Substitutions in a minibinder against an ASCH domain-containing protein

The target is an ASCH domain-containing protein from Candidatus Thermoplasmatota.

Target sequence: MRLDFSREFVDLILRGRKRSTLRLGPKPLFPGLVVELTTGGRRFGRALVREVRFLLWSEVTEEIARMDGFGSRAELEEALERIYGRRPRNGDFFTLIVFELL

Starting binder sequence: DVKERLNQRRAQVKRIIKQLKEAKRRNGGGNDEARKKEFMAALKQLRKAVRALRKEAGLDDEEEEEEEEEDDDEEEAARRRRQ

Computed backbone of the complex, before any changes:
Amino acid sequence: MRLDFSREFVDLILRGRKRSTLRLGPKPLFPGLVVELTTGGRRFGRALVREVRFLLWSEVTEEIARMDGFGSRAELEEALERIYGRRPRNGDFFTLIVFELL
Amino acid sequence: DVKERLNQRRAQVKRIIKQLKEAKRRNGGGNDEARKKEFMAALKQLRKAVRALRKEAGLDDEEEEEEEEEDDDEEEAARRRRQ
């Protein structure tokens, strides 16, 4: 199982600033999985999945955004727009994957 | 004890399955067929993980697949549509 990240997030993850990732749609992950962390197909680490939550965009908080490595929900929103090509809508469904770097 | 840890993890996966089914209902008023397929695929993978954890824990002779995957697509709308 692999989680791929934009290169810009690699340092945030390695420094412990980004401890989660928010993925569009339902992803079949669960606590206890060990996943490979990749960027551009290259592995840069491994992580233990600590928590998985299913959230509507409207349920994503400032606290979640900070755990995800952003200074605010607005910054997270901008990153999601860049990643997915449009702004998230309140009814968009996300999987929040909280992980611990190994 | 390894067996106990596997049982705890299986229980966690079952909780994730319940959360996903509930999330599907919150999103189930949607018209997006691609989204529905994604929910079903995720549920199938999680149920597969439950079966694998049962087997690792030595429970392979006990069959408890409660809420078969059909639960999800035939239950909610039609009160099991098949009526």

Every structure and every effect on binding described here is computed rather than measured.

Round 1. The binder receives R9P+R26L, both in its first helix, where R9 rests against target F30 and R26 forms a salt bridge with target E59. With this pair, the binder is predicted to grip the target far worse, so the starting sequence remains the working design. The variant has no reliable bound position. Proline may disrupt the helix and leucine cannot form the salt bridge, but the two effects cannot be separated.

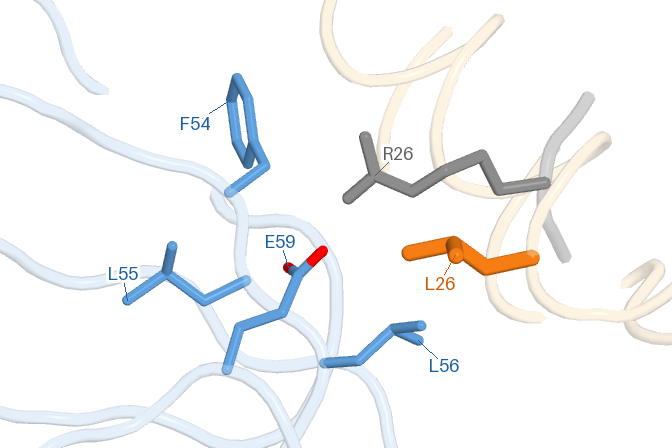
R26L is overlaid on the starting pose near target F54, L56 and E59, with the old side chain gray, the new one orange and target residues blue. Throughout, dashed lines are the polar contacts of just the one model drawn; the description keeps to bonds found in a majority of the models.

Round 2. Q19N shortens a first-helix side chain that lies against target F54. After this substitution, the predicted affinity is far lower, and it is dropped. The binder can no longer be placed with confidence. Asparagine keeps the amide but has less reach and is less suited to helices, which may matter in an interface with little support to spare.

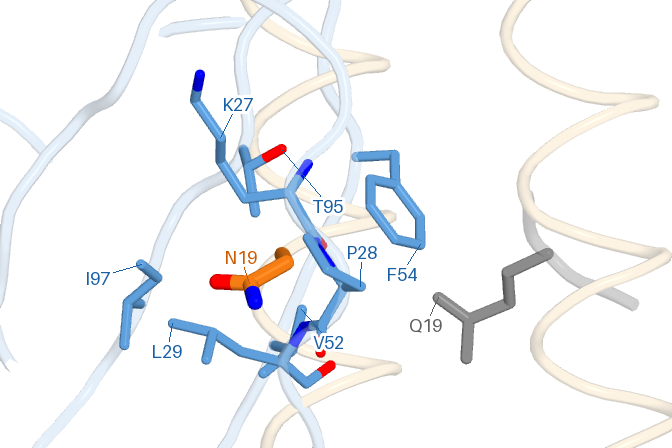
Q19N is overlaid on the starting pose, with target V52, F54 and T95 among the residues shown.

Round 3. N31K puts a positive charge in a binder loop, at a position with no consistent target contact. The binder bearing it is predicted to perform like the working design, which stays unchanged. The lysine finds no steady partner either, probably explaining the lack of effect.

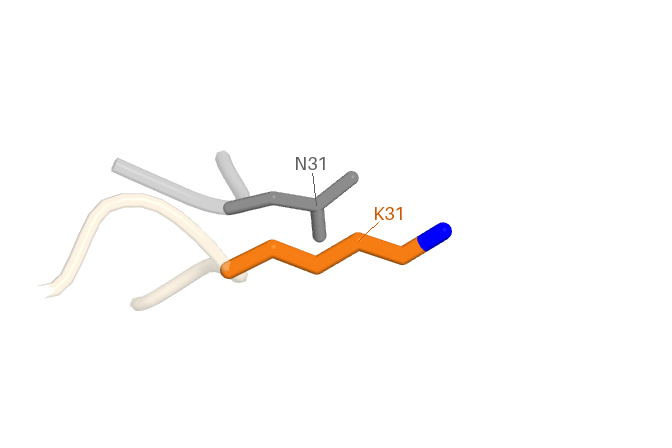
N31K is shown with no target residue near enough to draw.

Round 4. Q19N+N27I alters two first-helix positions: Q19 contacts target F54, while N27 only grazes target G91. The computed outcome is positive for binding, and both substitutions enter the working design. N19 lies against target F54, I27 settles on target F93, and binder A23 gains contact with target F54. Since Q19N alone does badly, the gain points to N27I, whose hydrophobic side chain may anchor this end of the helix well enough to accommodate the shorter N19.

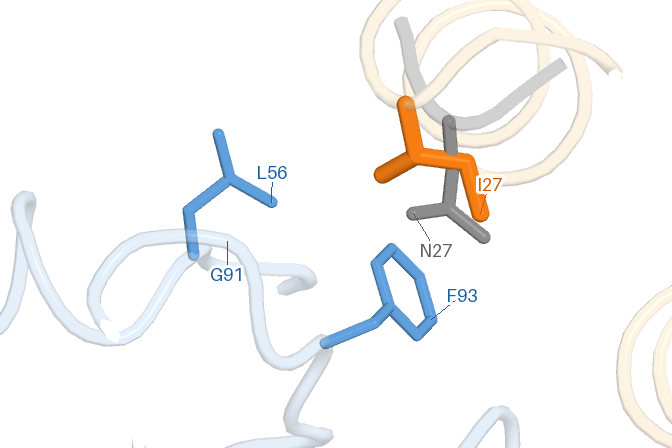
N27I is shown with target L56, G91 and F93.

Round 5. Q45E replaces an amide with an acid in the binder's second helix, where Q45 leans on target P28. Relative to the working design, it makes the modelled interaction neither stronger nor weaker, and is not kept. E45 touches the same proline, suggesting that the contact depends on the carbon stem the two side chains share.

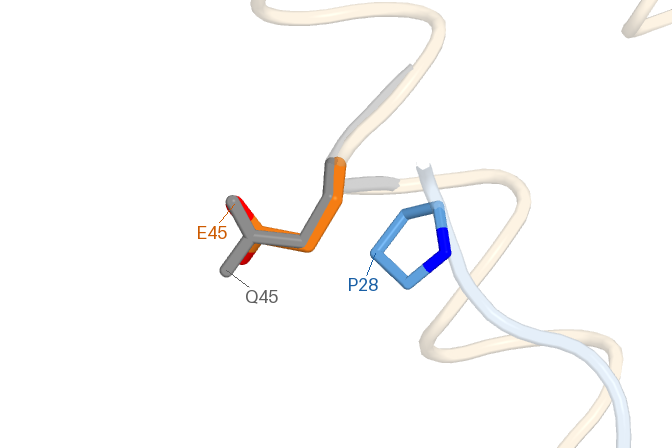
Q45E is shown beside target P28.

Round 6. I16T+A42I changes both helices. Binder I16 sits among target F30, P31 and F54, and binder A42 meets target P26. With these substitutions, the binder is expected to grip far worse, and neither is retained. T16 loses target P31, which binder Q12 now touches, while I42 spreads over target P26, K27 and P28. Added contacts need not help: threonine may be too polar for its site, or isoleucine too bulky for the space alanine fills.

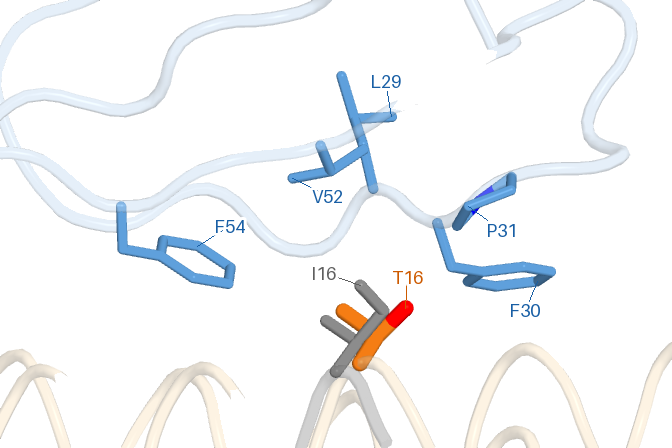
I16T is shown with target F30, P31 and F54.

Round 7. In R9K+L46F, the binder exchanges R9, which by now only brushes target F30 and G32, and second-helix L46, which rests on target P28. After the exchange, the computed affinity is far lower, and the pair is discarded. No dependable pose emerges. Lysine preserves the charge at a marginal contact, so the larger phenylalanine is the likelier cause, although this round alone cannot establish that.

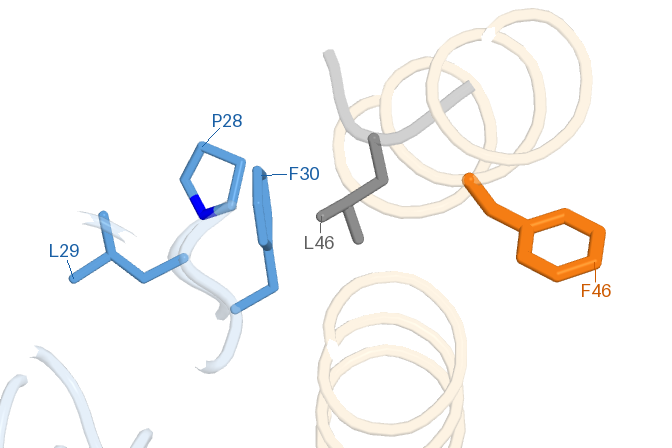
L46F is overlaid on the earlier pose beside target P28, L29 and F30.

Round 8. R26H+R35I removes two binder arginines: R26 pairs with target E59, and R35, in the second helix, has no steady target partner. The binder bearing both is predicted to underperform the working design, so the arginines stay. H26 loses the salt bridge and merely skims target L56, while I35 makes no lasting contact. The missing charge pair is a plausible cause, though an effect of R35I on the binder itself is not excluded.

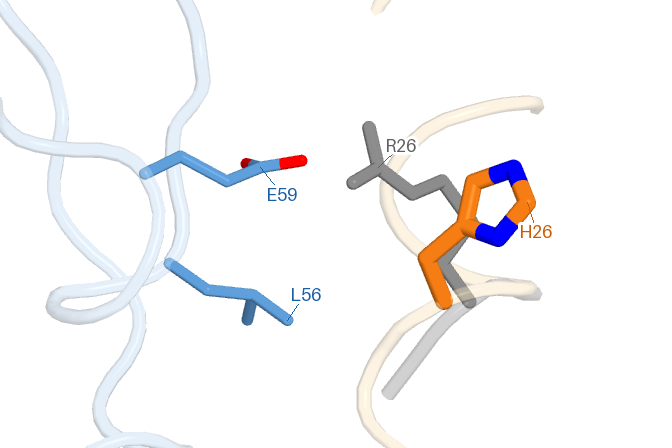
R26H is shown with target L56 and E59.

Round 9. R9L puts a hydrophobic side chain where the binder's arginine makes only glancing contact with target F30 and G32. Against the working design, the computed result favors binding, and R9L is carried forward. L9 sits properly against both target residues. Leucine probably suits the nonpolar surface around the aromatic ring better than a long, flexible, charged side chain does.

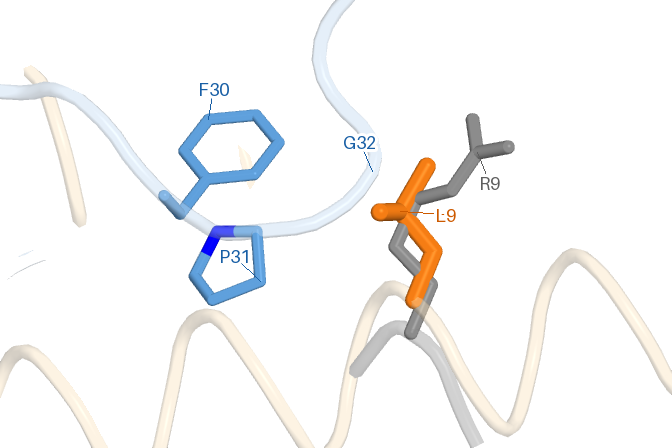
R9L is shown with target F30, P31 and G32.

Round 10. I16L+A49K changes binder I16, which touches target F30, P31 and F54, and second-helix A49, which also touches target F30. Relative to the working design, the pair makes the predicted interaction far weaker and is rejected. The bound arrangement is too uncertain to read contacts from. Leucine's different branching may fit poorly, or lysine may bring too much bulk and charge to the aromatic ring.

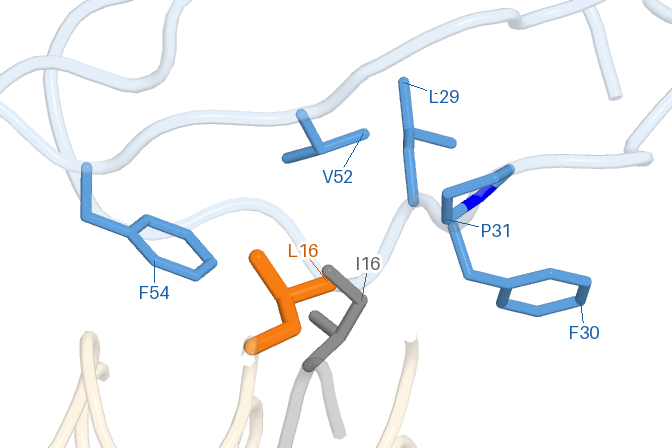
I16L is shown with target F30, P31 and F54.

Round 11. A49V modestly enlarges the binder alanine that faces target F30. With it, the binder is predicted to grip about the same, and alanine is retained. V49 keeps the contact, so there appears to be room for a slightly larger nonpolar group, but no reward for supplying one.

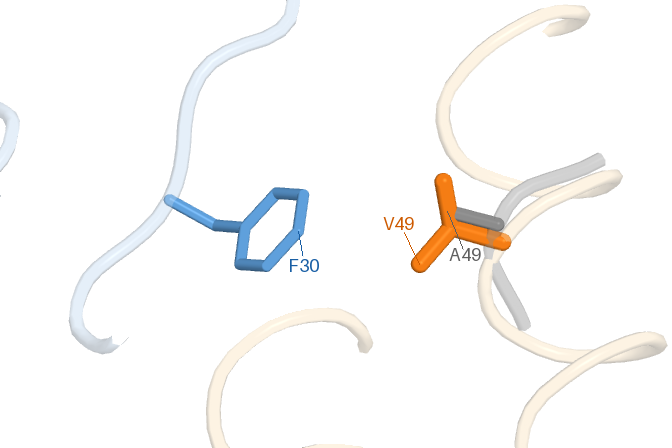
A49V is shown beside target F30.

Round 12. L46F now comes alone, replacing the binder leucine that lies on target P28. After this substitution, the expected affinity is far lower, and leucine stays. As in round 7, no trustworthy pose is found, showing that L46F can produce such a loss without R9K. The rigid ring probably does not fit where leucine does, even though both are hydrophobic.

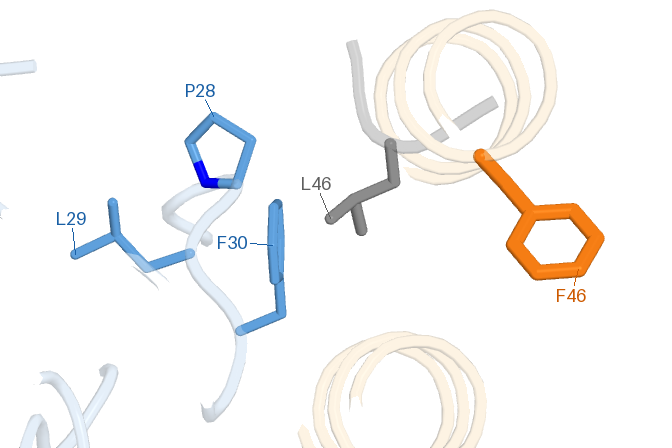
L46F is superposed on the working design's pose near target P28, L29 and F30.

Round 13. V13A trims a first-helix residue in contact with target F30. The binder bearing it outperforms the working design in the prediction and takes its place. A13 still touches target F30, and binder L53 now reaches that ring too. The smaller side chain may let the ring nestle between the two helices, and alanine's strong preference for helices could also help.

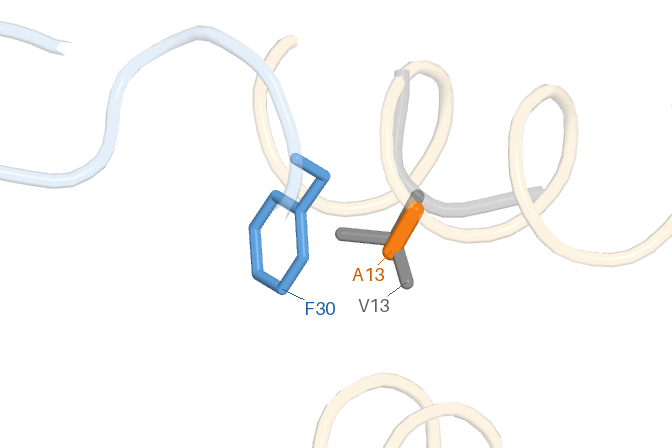
V13A is shown beside target F30.

Round 14. Q12N+G29A shortens binder Q12, which lies against target P31, and adds a methyl group to a binder loop glycine with no regular target contact. The computed outcome is flat for binding, and neither is adopted. N12 keeps the contact and adds a hydrogen bond to the backbone of target P31, while A29 remains unengaged. The new bond may do little more than replace one with water.

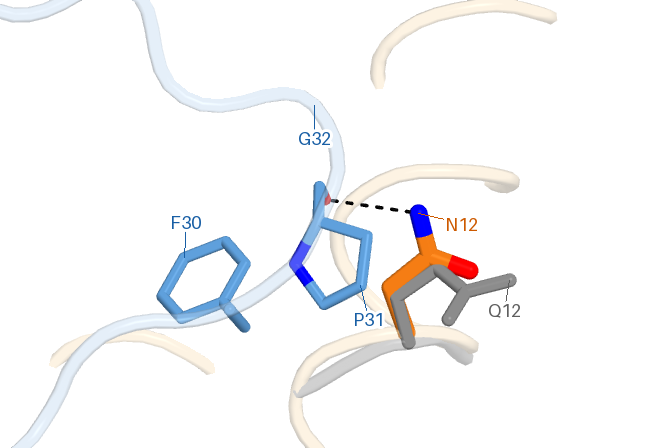
Q12N is shown with target F30, P31 and G32.

Round 15. L20I moves the branch point of a first-helix side chain that spans target P26, F54 and F93. Relative to the working design, it makes the modelled interaction much weaker and is set aside. I20 retains only a faint contact with target F93. Because the two residues are isomers, shape is the likely issue: branching next to the backbone seems to spoil the fit that leucine achieves.

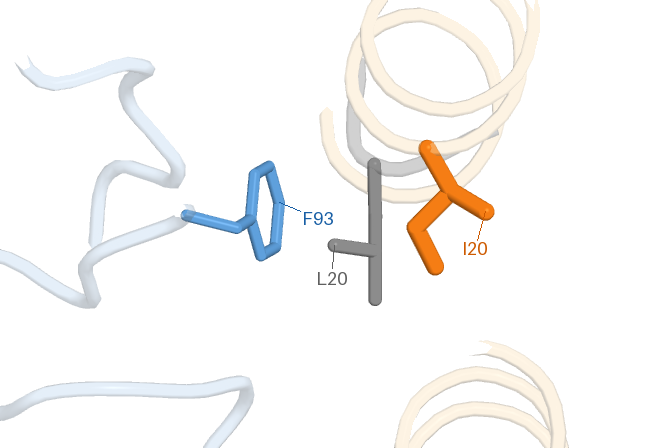
L20I is shown near target F93, with the earlier binder overlaid on the new pose.

Round 16. L9V+L20F shrinks binder L9, which covers target F30 and G32, and enlarges binder L20, set among target P26, F54 and F93. With both, the binder is predicted to hold the target far less well, so the leucines remain. No convincing placement is obtained. Round 15 suggests that position 20 is sensitive to shape, but valine's shorter reach at position 9 could contribute too.

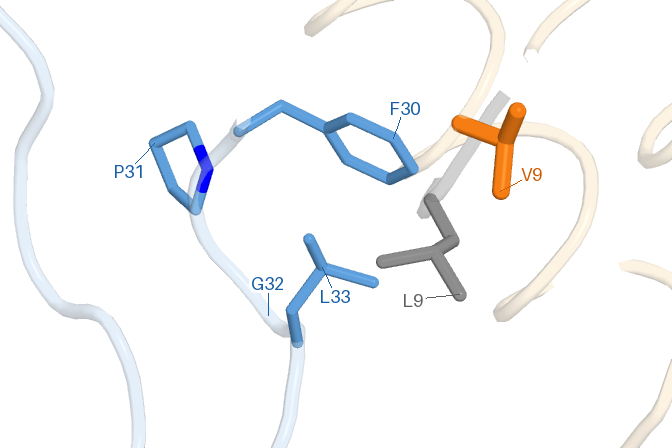
L9V is overlaid on the earlier pose near target F30, P31, G32 and L33.

Round 17. R5E reverses the charge of a first-helix residue that has no persistent contact with the target. After the reversal, the predicted affinity is about the same, and the working design keeps R5. E5 is likewise unengaged, so this position probably lies outside the binding surface.

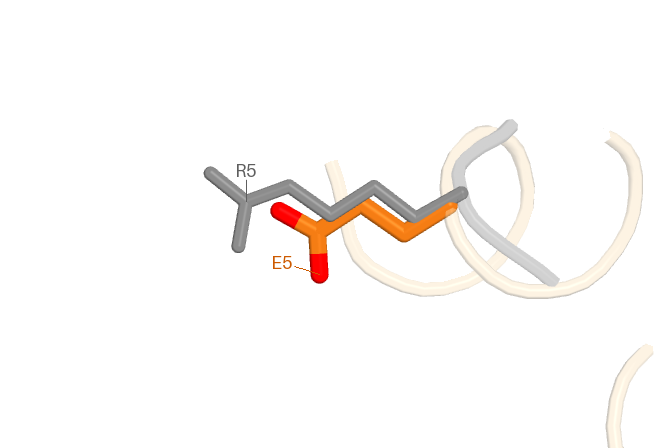
R5E is shown with no target residue close enough to include.

The best design overall carries R9L+V13A+Q19N+N27I. It is predicted to bind far better than the starting binder, and its interface is modelled with confidence.

Final binder sequence: DVKERLNQLRAQAKRIIKNLKEAKRRIGGGNDEARKKEFMAALKQLRKAVRALRKEAGLDDEEEEEEEEEDDDEEEAARRRRQ

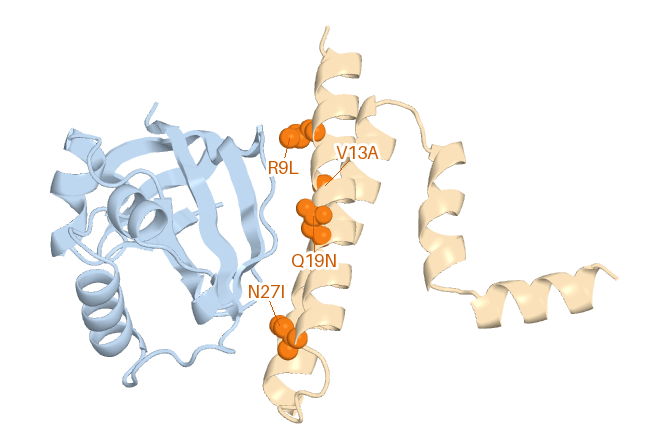
The final complex is shown with the target pale blue, the binder pale orange and the side chains that differ from the start as orange spheres.

The predictions favor a mostly hydrophobic two-helix face fitted around target F30, F54 and F93 and the loop prolines P26, P28 and P31. Target F30 is surrounded by binder L9, A13, I16, L46, A49 and L53. Here leucine is preferred to arginine at position 9 and alanine to valine at 13, while 49 accepts alanine or valine. Binder I16, N19 and L20 meet target F54, and binder L20, A23, I27 and F39 meet target F93. A hydrophobic residue is favored at binder position 27, where isoleucine also reaches target L56 in the final model, and N19 is supported only in its company.

Along the binder's second helix, E38, F39 and A42 cover target P26, while Q45 and L46 cover target P28, with glutamate also tolerated at 45. Binder R26 appears worth keeping for its salt bridge to target E59. Changing charge away from the interface, at binder positions 5 and 31, brings no predicted gain.

The clearest things to avoid are isoleucine at binder position 20 and phenylalanine at 46, where leucine's shape seems to matter, and Q19N without N27I. Proline or valine at 9, replacements for I16, phenylalanine at 20, extra bulk at 42 and lysine at 49 also deserve caution, though each appears only in a pair and its own effect on predicted binding is unknown.